User: What chemical problem does this site on Kocuria flavodoxin pose for a minibinder?

Reply: The binder must cover a largely nonpolar helical face while satisfying the polar side chains and backbone of neighboring loops. All structures here are modeled, and every verdict on binding is a prediction drawn from them, not a measurement.

User: These are the starting sequences.

Target: MSTLILSASKHGSTTDIAARIAETLSTQGVQVTVGALDDANLASADCVVIGLPVYTQKLLASGVDFLAEHQDELDSREVFIFVSGGSPHLDAKLRAQLQQYTAHQVQYFRGAVDSSKLNLAEKAVLKVVKSPLDADWRDWDAIDQWAVSIAASEPGEAGTGNIDS

Binder: SYEFVRRMRAKGYSDEEIVDIADRIIVELLRQMEEIVRSGSGDVERYERLMRELEMYAYQRAYLTLDSF

Folding the sequences together gives this model.
């Protein structure tokens, strides 16, 4: 019984959220593997958590292609999907596009802006629109609660995590 | 309205390509504005025109990518 967490990220925020979910699942006794979309191995996983960034009001194309290409493999597993971006809301059209791949409600978590990762044009844009150059909108409690709900939905009892080893 | 974005889409550019183009324009505008300040020319009228162009491209660039910051 194992959970595979897959993510893609342009600036690292989606990957950071995926890592936190993996940490929380492990504390719930879930056997977790973290990976990237481009080298995913679904064969050994009962449950798959997929994290996708939204860029330019569009889901990352490689993430959408992964879902469509692996749909038969995913259909035999529990699938959980989250999306991360800077906007307060996920566009309903994008949510509906992903909802066809999971029986569970697609989640949206706001990400973060780290000015050390921005180019000159990106900084100028943020300044013009009066947005902060550094912001962290991540709701780690909501992310943790969602991870706990994933652990609770798995069949059978999860073992106790062993942090002493 | 967002005339630059509309024209570029009509020409067949993807939104990712439009962002790249806008970013190159923004960098060039910033360079010219800095040159005016550094030179001490006092060309306020040109500086103000460049600022208005910067704002136009920045708002349209933000329209495309606010979620991706």
């Amino acid at each position: 019984m194992s959970t595979l967490i897959l993510s893609a990220s342009k600036h690292g925020s989606t990957t950071d959220i995926a890592a936190r979910i993996a940490e929380t699942l492990s504390t719930q006794g879930v056997q977790v593997t973290v990976g990237a979309l481009d080298d995913a191995n679904l064969a050994s996983a009962d449950c798959v958590v997929i994290g996708l960034p939204v860029y330019t009001q569009k889901l990352l194309a490689s993430g959408v292609d992964f879902l469509a290409e692996h749909q038969d493999e995913l259909d035999s597993r529990e699938v959980f999907i989250f999306v991360s971006g800077g906007s307060p809301h996920l566009d309903a059209k994008l949510r509906a596009q992903l909802q066809q791949y999971t029986a569970h409600q697609v989640q949206y978590f706001r990400g973060a802006v780290d000015s050390s990762k921005l180019n000159l044009a990106e900084k100028a844009v943020l300044k013009v629109v009066k947005s902060p150059l550094d912001a962290d909108w991540r709701d780690w409690d909501a992310i943790d609660q969602w991870a706990v709900s994933i652990a609770a939905s798995e069949p059978g009892e999860a073992g106790t995590g062993n942090i002493d080893s | 309205s967002y005339e630059f974005v509309r024209r570029m889409r009509a020409k067949g550019y993807s939104d990712e390509e439009i962002v790249d183009i806008a970013d190159r324009i923004i960098v060039e505008l910033l360079r010219q504005m800095e040159e005016i300040v550094r030179s001490g020319s006092g060309d306020v009228e040109r500086y103000e025109r460049l600022m208005r162009e910067l704002e136009m491209y920045a708002y349209q660039r933000a329209y495309l990518t606010l979620d991706s910051f």

Each candidate is compared with the running best, initially this binder. What happens with L54A and L64F, in its third helix?

Reply: The pair is predicted to impair binding severely. L54 only grazes target V128, and L64 target T56, yet the candidate has no reliable pose. Such light contacts do not explain the loss.

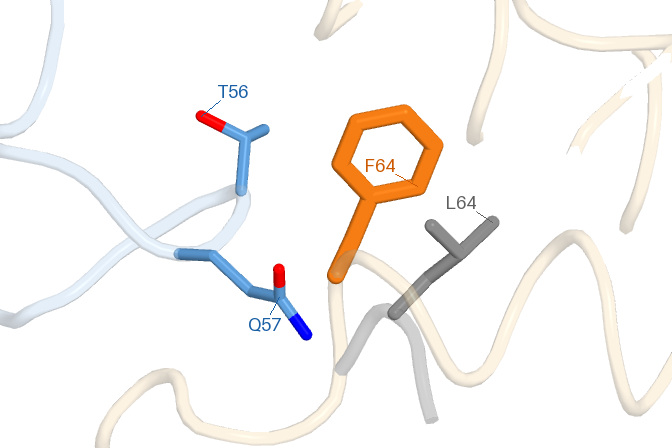
L64F beside target T56 and Q57, with the old side chain gray, the new one orange and target residues blue. Throughout, dashed lines are the polar contacts of just the one model drawn; only those that persist from model to model count as bonds in the text.

User: What about D23E and Q32E, in the second helix?

Reply: Together they are computed to be favorable and become the running best. Like D23, E23 rests against target A121, but it adds a hydrogen bond to target N119, despite the nearby like charge of target E122. Its longer reach may help, though the replacements are not separated. Position 32 has no steady contact either way.

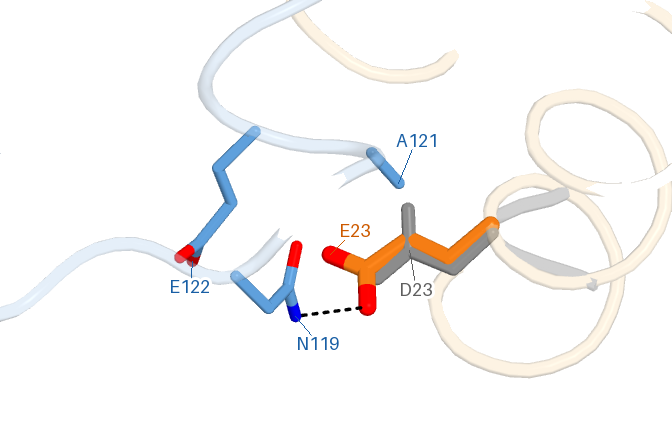
D23E with target N119, A121 and E122, the old binder overlaid on the new pose.

User: And V27I with R61K?

Reply: Affinity is expected to be greatly reduced. V27 touches target L120, while R61 lies against target V125 and forms a salt bridge with target E122. Although both replacements are conservative, no dependable pose emerges, and either could be responsible.

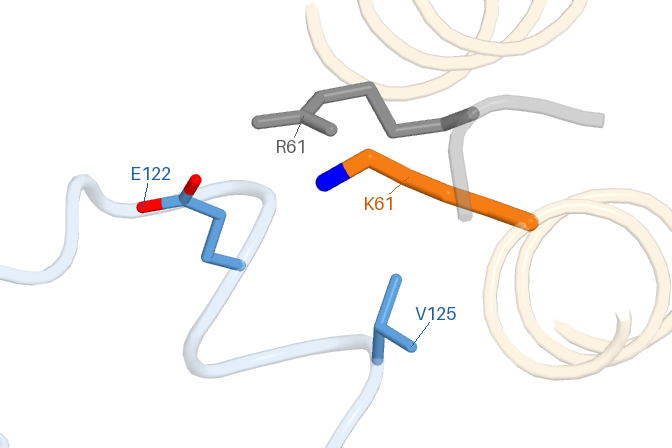
R61K with target E122 and V125.

User: How do A58M and Y59M fare in the third helix?

Reply: They are predicted to diminish binding sharply. A58 sits against target V125 and V128, and Y59 against target V128 and V129. The candidate finds no convincing pose; methionine may crowd the alanine's space or poorly replace the flat ring.

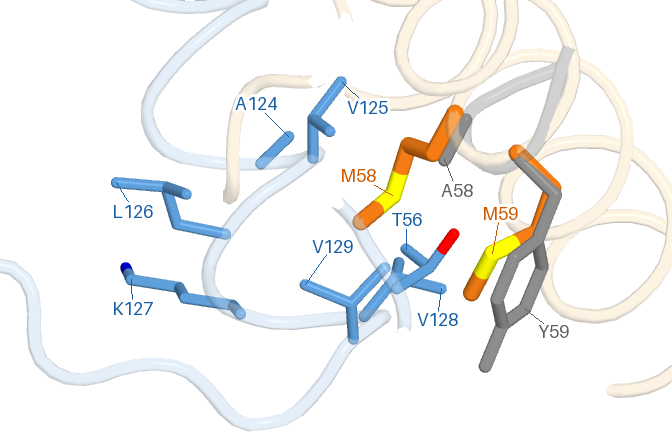
A58M and Y59M, overlaid on the earlier pose, near target V125, V128 and V129.

User: What of L54F and E55D?

Reply: This pair is computed to be strongly unfavorable. Both original residues lean on target V128, and the new pose is uncertain. A rigid ring or a shorter acid might fit that valine badly.

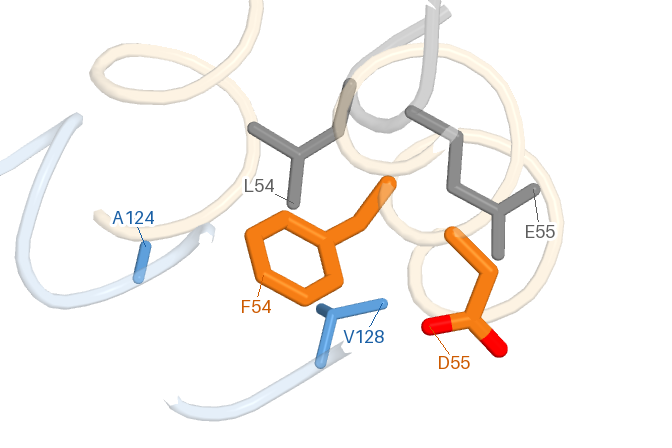
L54F and E55D with target A124 and V128.

User: And E23S with D67F?

Reply: These are predicted to impair binding heavily, leaving no trustworthy pose. In the running best, E23 hydrogen-bonds to target N119, and D67 to target S9. Serine may be too short, and phenylalanine's side chain cannot make such a bond.

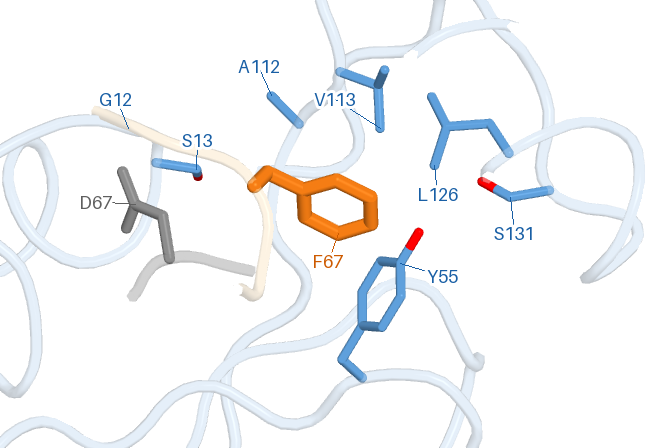
D67F, overlaid on the earlier pose, near target Y55, A112 and V113.

User: What do A22S and R61H do?

Reply: They are predicted to boost binding, and both carry forward. Position 22 has no steady contact before or after. H61 keeps target V125 but gives up the salt bridge to target E122. The pose shifts: binder D15, E16 and A62 gain contact with target T56, Y55 and V129 respectively, while binder V27 leaves target L120. The broader packing may outweigh the lost bridge.

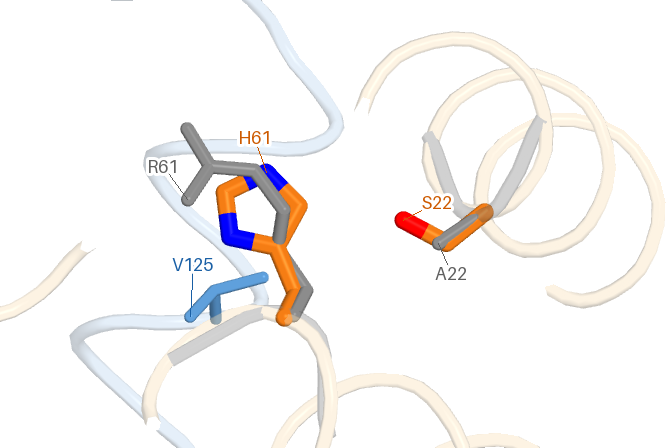
R61H and A22S with target V125, the old binder overlaid on the new pose.

User: How about Y63Q and S68L, late in the third helix?

Reply: A large reduction in affinity is expected. Y63 has a backbone hydrogen bond with target Q57, whereas Q63 merely brushes target K58. L68 keeps target Y55 and reaches L126, but loses serine's hydrogen bonds to the backbone of target V54 and T56. The pose moves, breaking the salt bridge from binder D15 to target K58. Added nonpolar contact apparently cannot repay these losses.

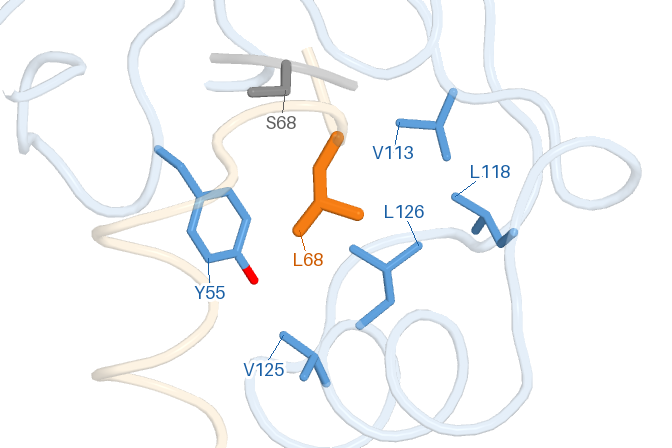
S68L near target Y55 and L126, the old binder overlaid on the new pose.

User: And T65I?

Reply: It is predicted to improve binding and joins the running best. Both residues touch target Y55, and the more hydrophobic isoleucine plausibly suits that ring better. Binder Y63 gains packing against target Q57, although S68 loses its bond to target T56, and F69 leaves target E122 and L126.

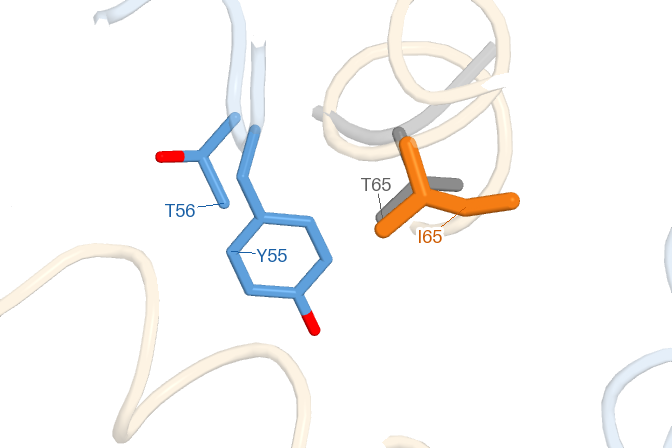
T65I with target Y55 and T56.

User: What about E48R, earlier in that helix?

Reply: Predicted binding is essentially unchanged, so E48 stays. Neither side chain steadily touches the target, which probably explains why reversing the charge matters little.

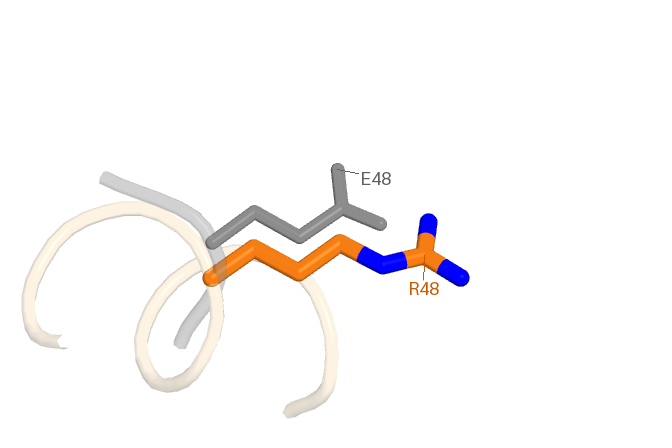
E48R, with no target residue close enough to draw.

User: And A62V?

Reply: It is computed to be unfavorable. Alanine touches target V129, and valine adds V125, but binder Y59 loses target V128 and S68 loses its bond to the backbone of target V54. The branched side chain may wedge the helices apart.

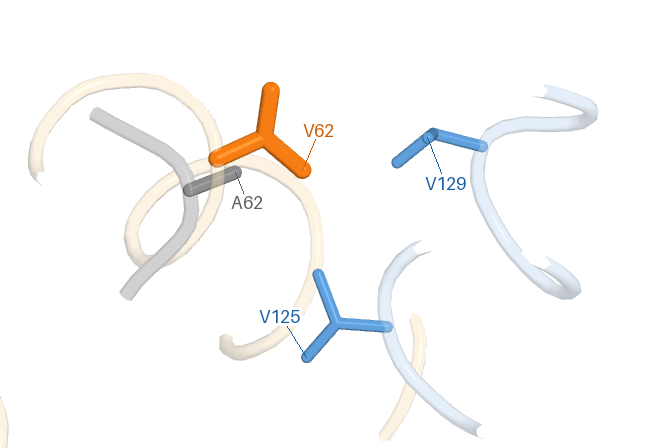
A62V with target V125 and V129.

User: What does E55K do?

Reply: Affinity is expected to stay about level, and E55 remains. Lysine meets target V128 as glutamate does, and binder S68 regains its bond to target T56. The side chain's carbon stem probably matters more than its charge.

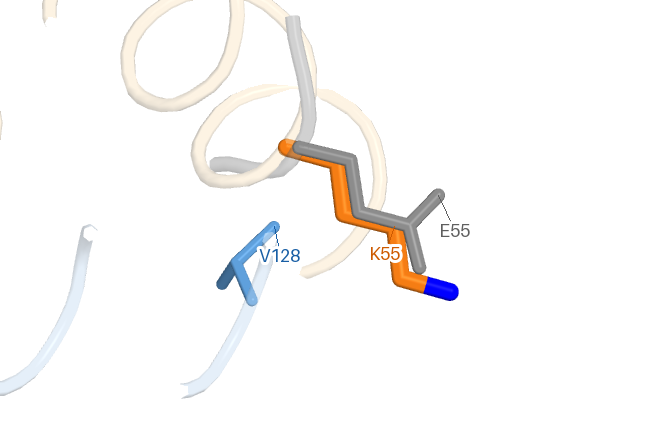
E55K with target V128.

User: How do E16D, in the second helix, and F69Y, at the C-terminus, fare?

Reply: Binding is predicted to diminish drastically. E16 lies against target Y55. F69 nestles among target H11, V113 and L118, with backbone hydrogen bonds to target G111 and A112. No reliable pose remains; aspartate may fall short, or tyrosine's hydroxyl may not fit.

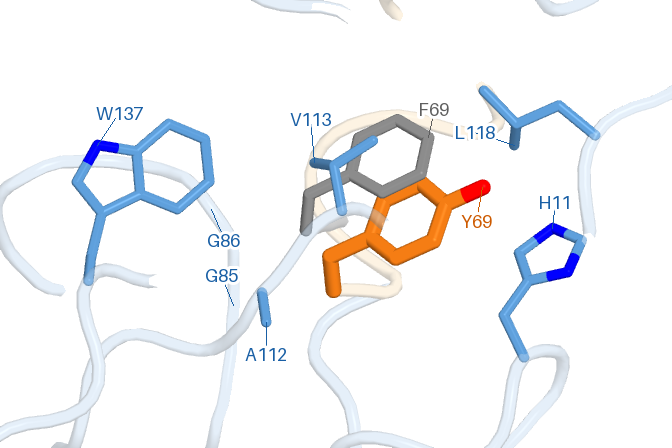
F69Y near target H11, V113, L118 and W137.

User: And V44K, in the third helix?

Reply: This replacement is expected to enhance affinity and is kept. Neither residue makes steady contact with the target, so the interface does not explain the gain.

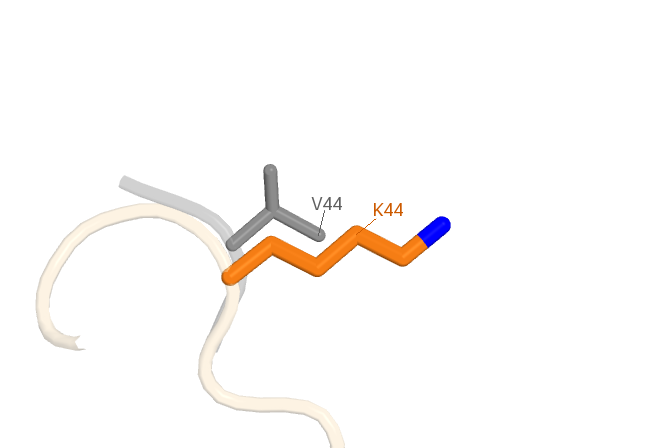
V44K, with no target residue close enough to draw.

User: What about L66P?

Reply: Proline is computed to be highly unfavorable. Leucine skims target L126 and S131, whereas proline skims V54 and Y55. Binder D15 loses target T56, and E16 loses target Y55 and its hydrogen bond to the backbone of target A61. Lacking an amide hydrogen, proline may distort the helix end.

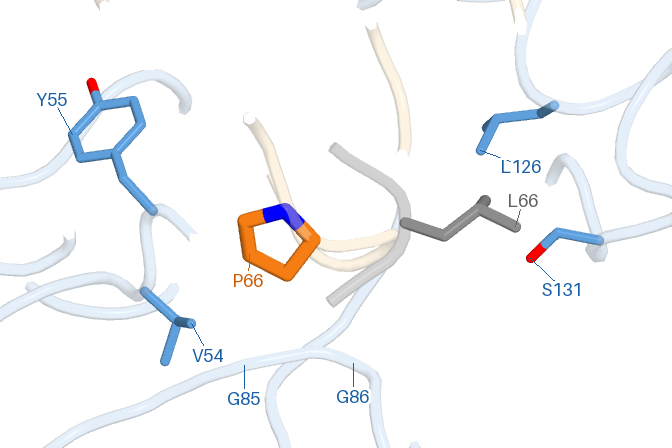
L66P near target V54, Y55, L126 and S131.

User: And A62I with F69I?

Reply: They are predicted to impair binding greatly. I62 touches target V125 as well as V129, as valine does. I69 lies against target Y55 and L126, abandoning phenylalanine's pocket and its backbone bonds to target G86, G111 and A112. The shifted pose restores binder V27 against target L120 but breaks the salt bridge to target K58. Both replacements may contribute.

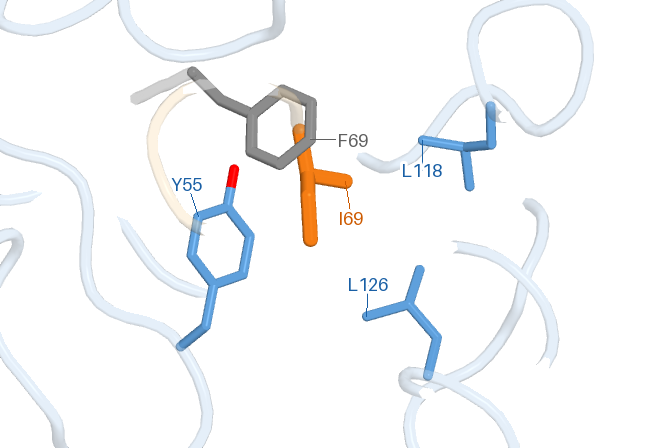
F69I with target Y55, L118 and L126, the old binder overlaid on the new pose.

User: What happens with L66M?

Reply: Little change in binding is predicted, so L66 stays. Methionine makes fuller contact with target L126 than leucine does, without evident benefit. Both are helix-friendly, which may be what counts here.

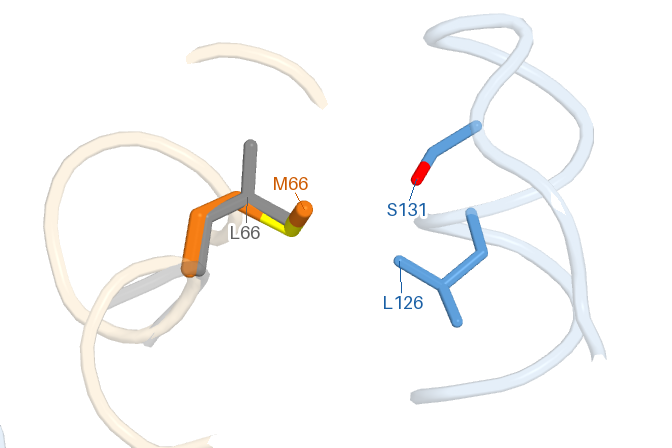
L66M with target L126 and S131.

User: How about A58E and F69W?

Reply: These are expected to reduce affinity steeply, and no credible pose forms. Glutamate brings charge to where alanine meets target V125 and V128, and tryptophan may overfill phenylalanine's pocket. Their effects cannot be separated.

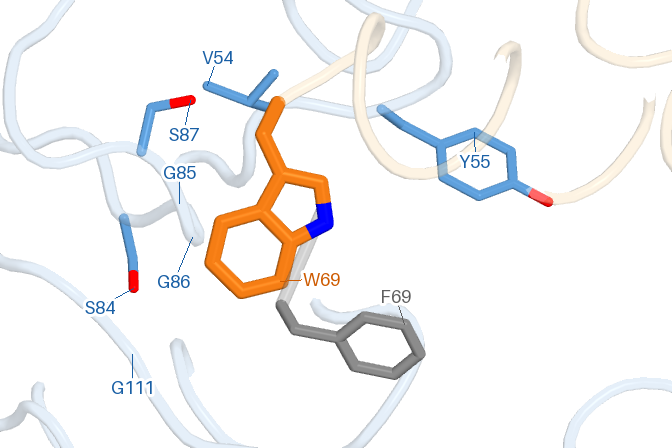
F69W, overlaid on the earlier pose, near target Y55, G86 and G111.

User: And E23Q with E55W?

Reply: The pair is predicted to diminish binding. Q23 keeps the bond to target N119 and the contact with A121, and W55 still touches target V128. Binder F69 loses its backbone bond to target G111, but the local contacts do not reveal which replacement is responsible.

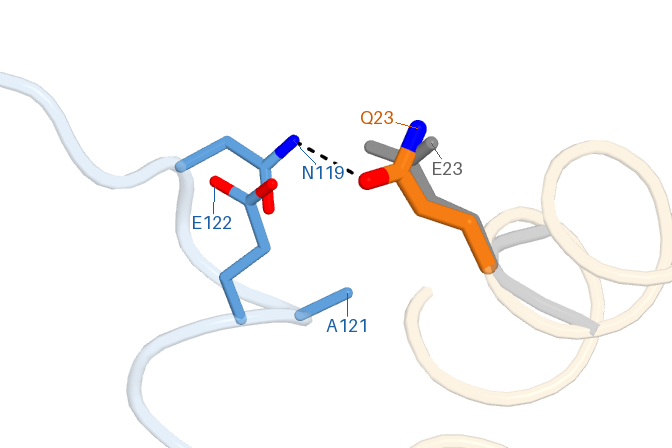
E23Q with target N119, A121 and E122.

User: Which design is best overall?

Reply: The one carrying A22S, D23E, Q32E, V44K, R61H and T65I. It has a confidently modeled interface and is predicted to bind far better than the start.

Final binder: SYEFVRRMRAKGYSDEEIVDISERIIVELLREMEEIVRSGSGDKERYERLMRELEMYAYQHAYLILDSF

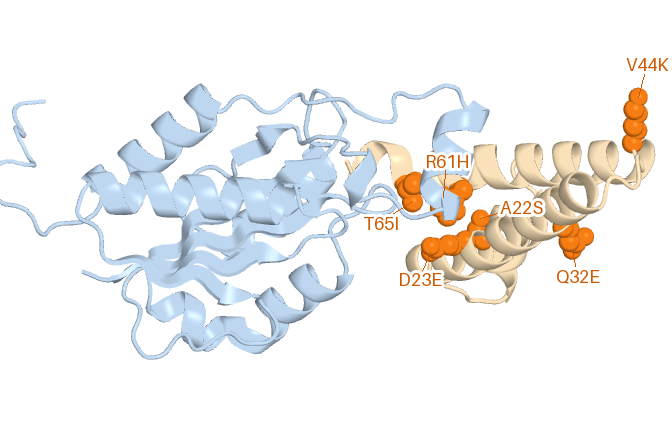
The final complex, with the target pale blue, the binder pale orange and side chains that differ from the start as orange spheres.

User: What does this target want from a binder?

Reply: The predictions favor close nonpolar packing along the target's helix. Small alanines at binder 58 and 62, with L54, Y59, H61 and a long side chain of either charge at 55, cover target V125, V128 and V129. Binder I26 and L30 cover target L120, A121 and A124, beside glutamate at 23, which bonds to target N119.

At the target's loops, they favor hydrophobic isoleucine at binder 65, D15 paired with target K58, E16 against target Y55, and backbone hydrogen bonds from Y63, L64, D67 and F69. Phenylalanine at 69 fills the pocket of target H11, V113 and L118.

They disfavor branching at 62 and proline at 66. Bulk or charge at 58, large nonpolar groups at 67 or 68, and substitutes for F69 also look risky, though that evidence comes only from paired replacements.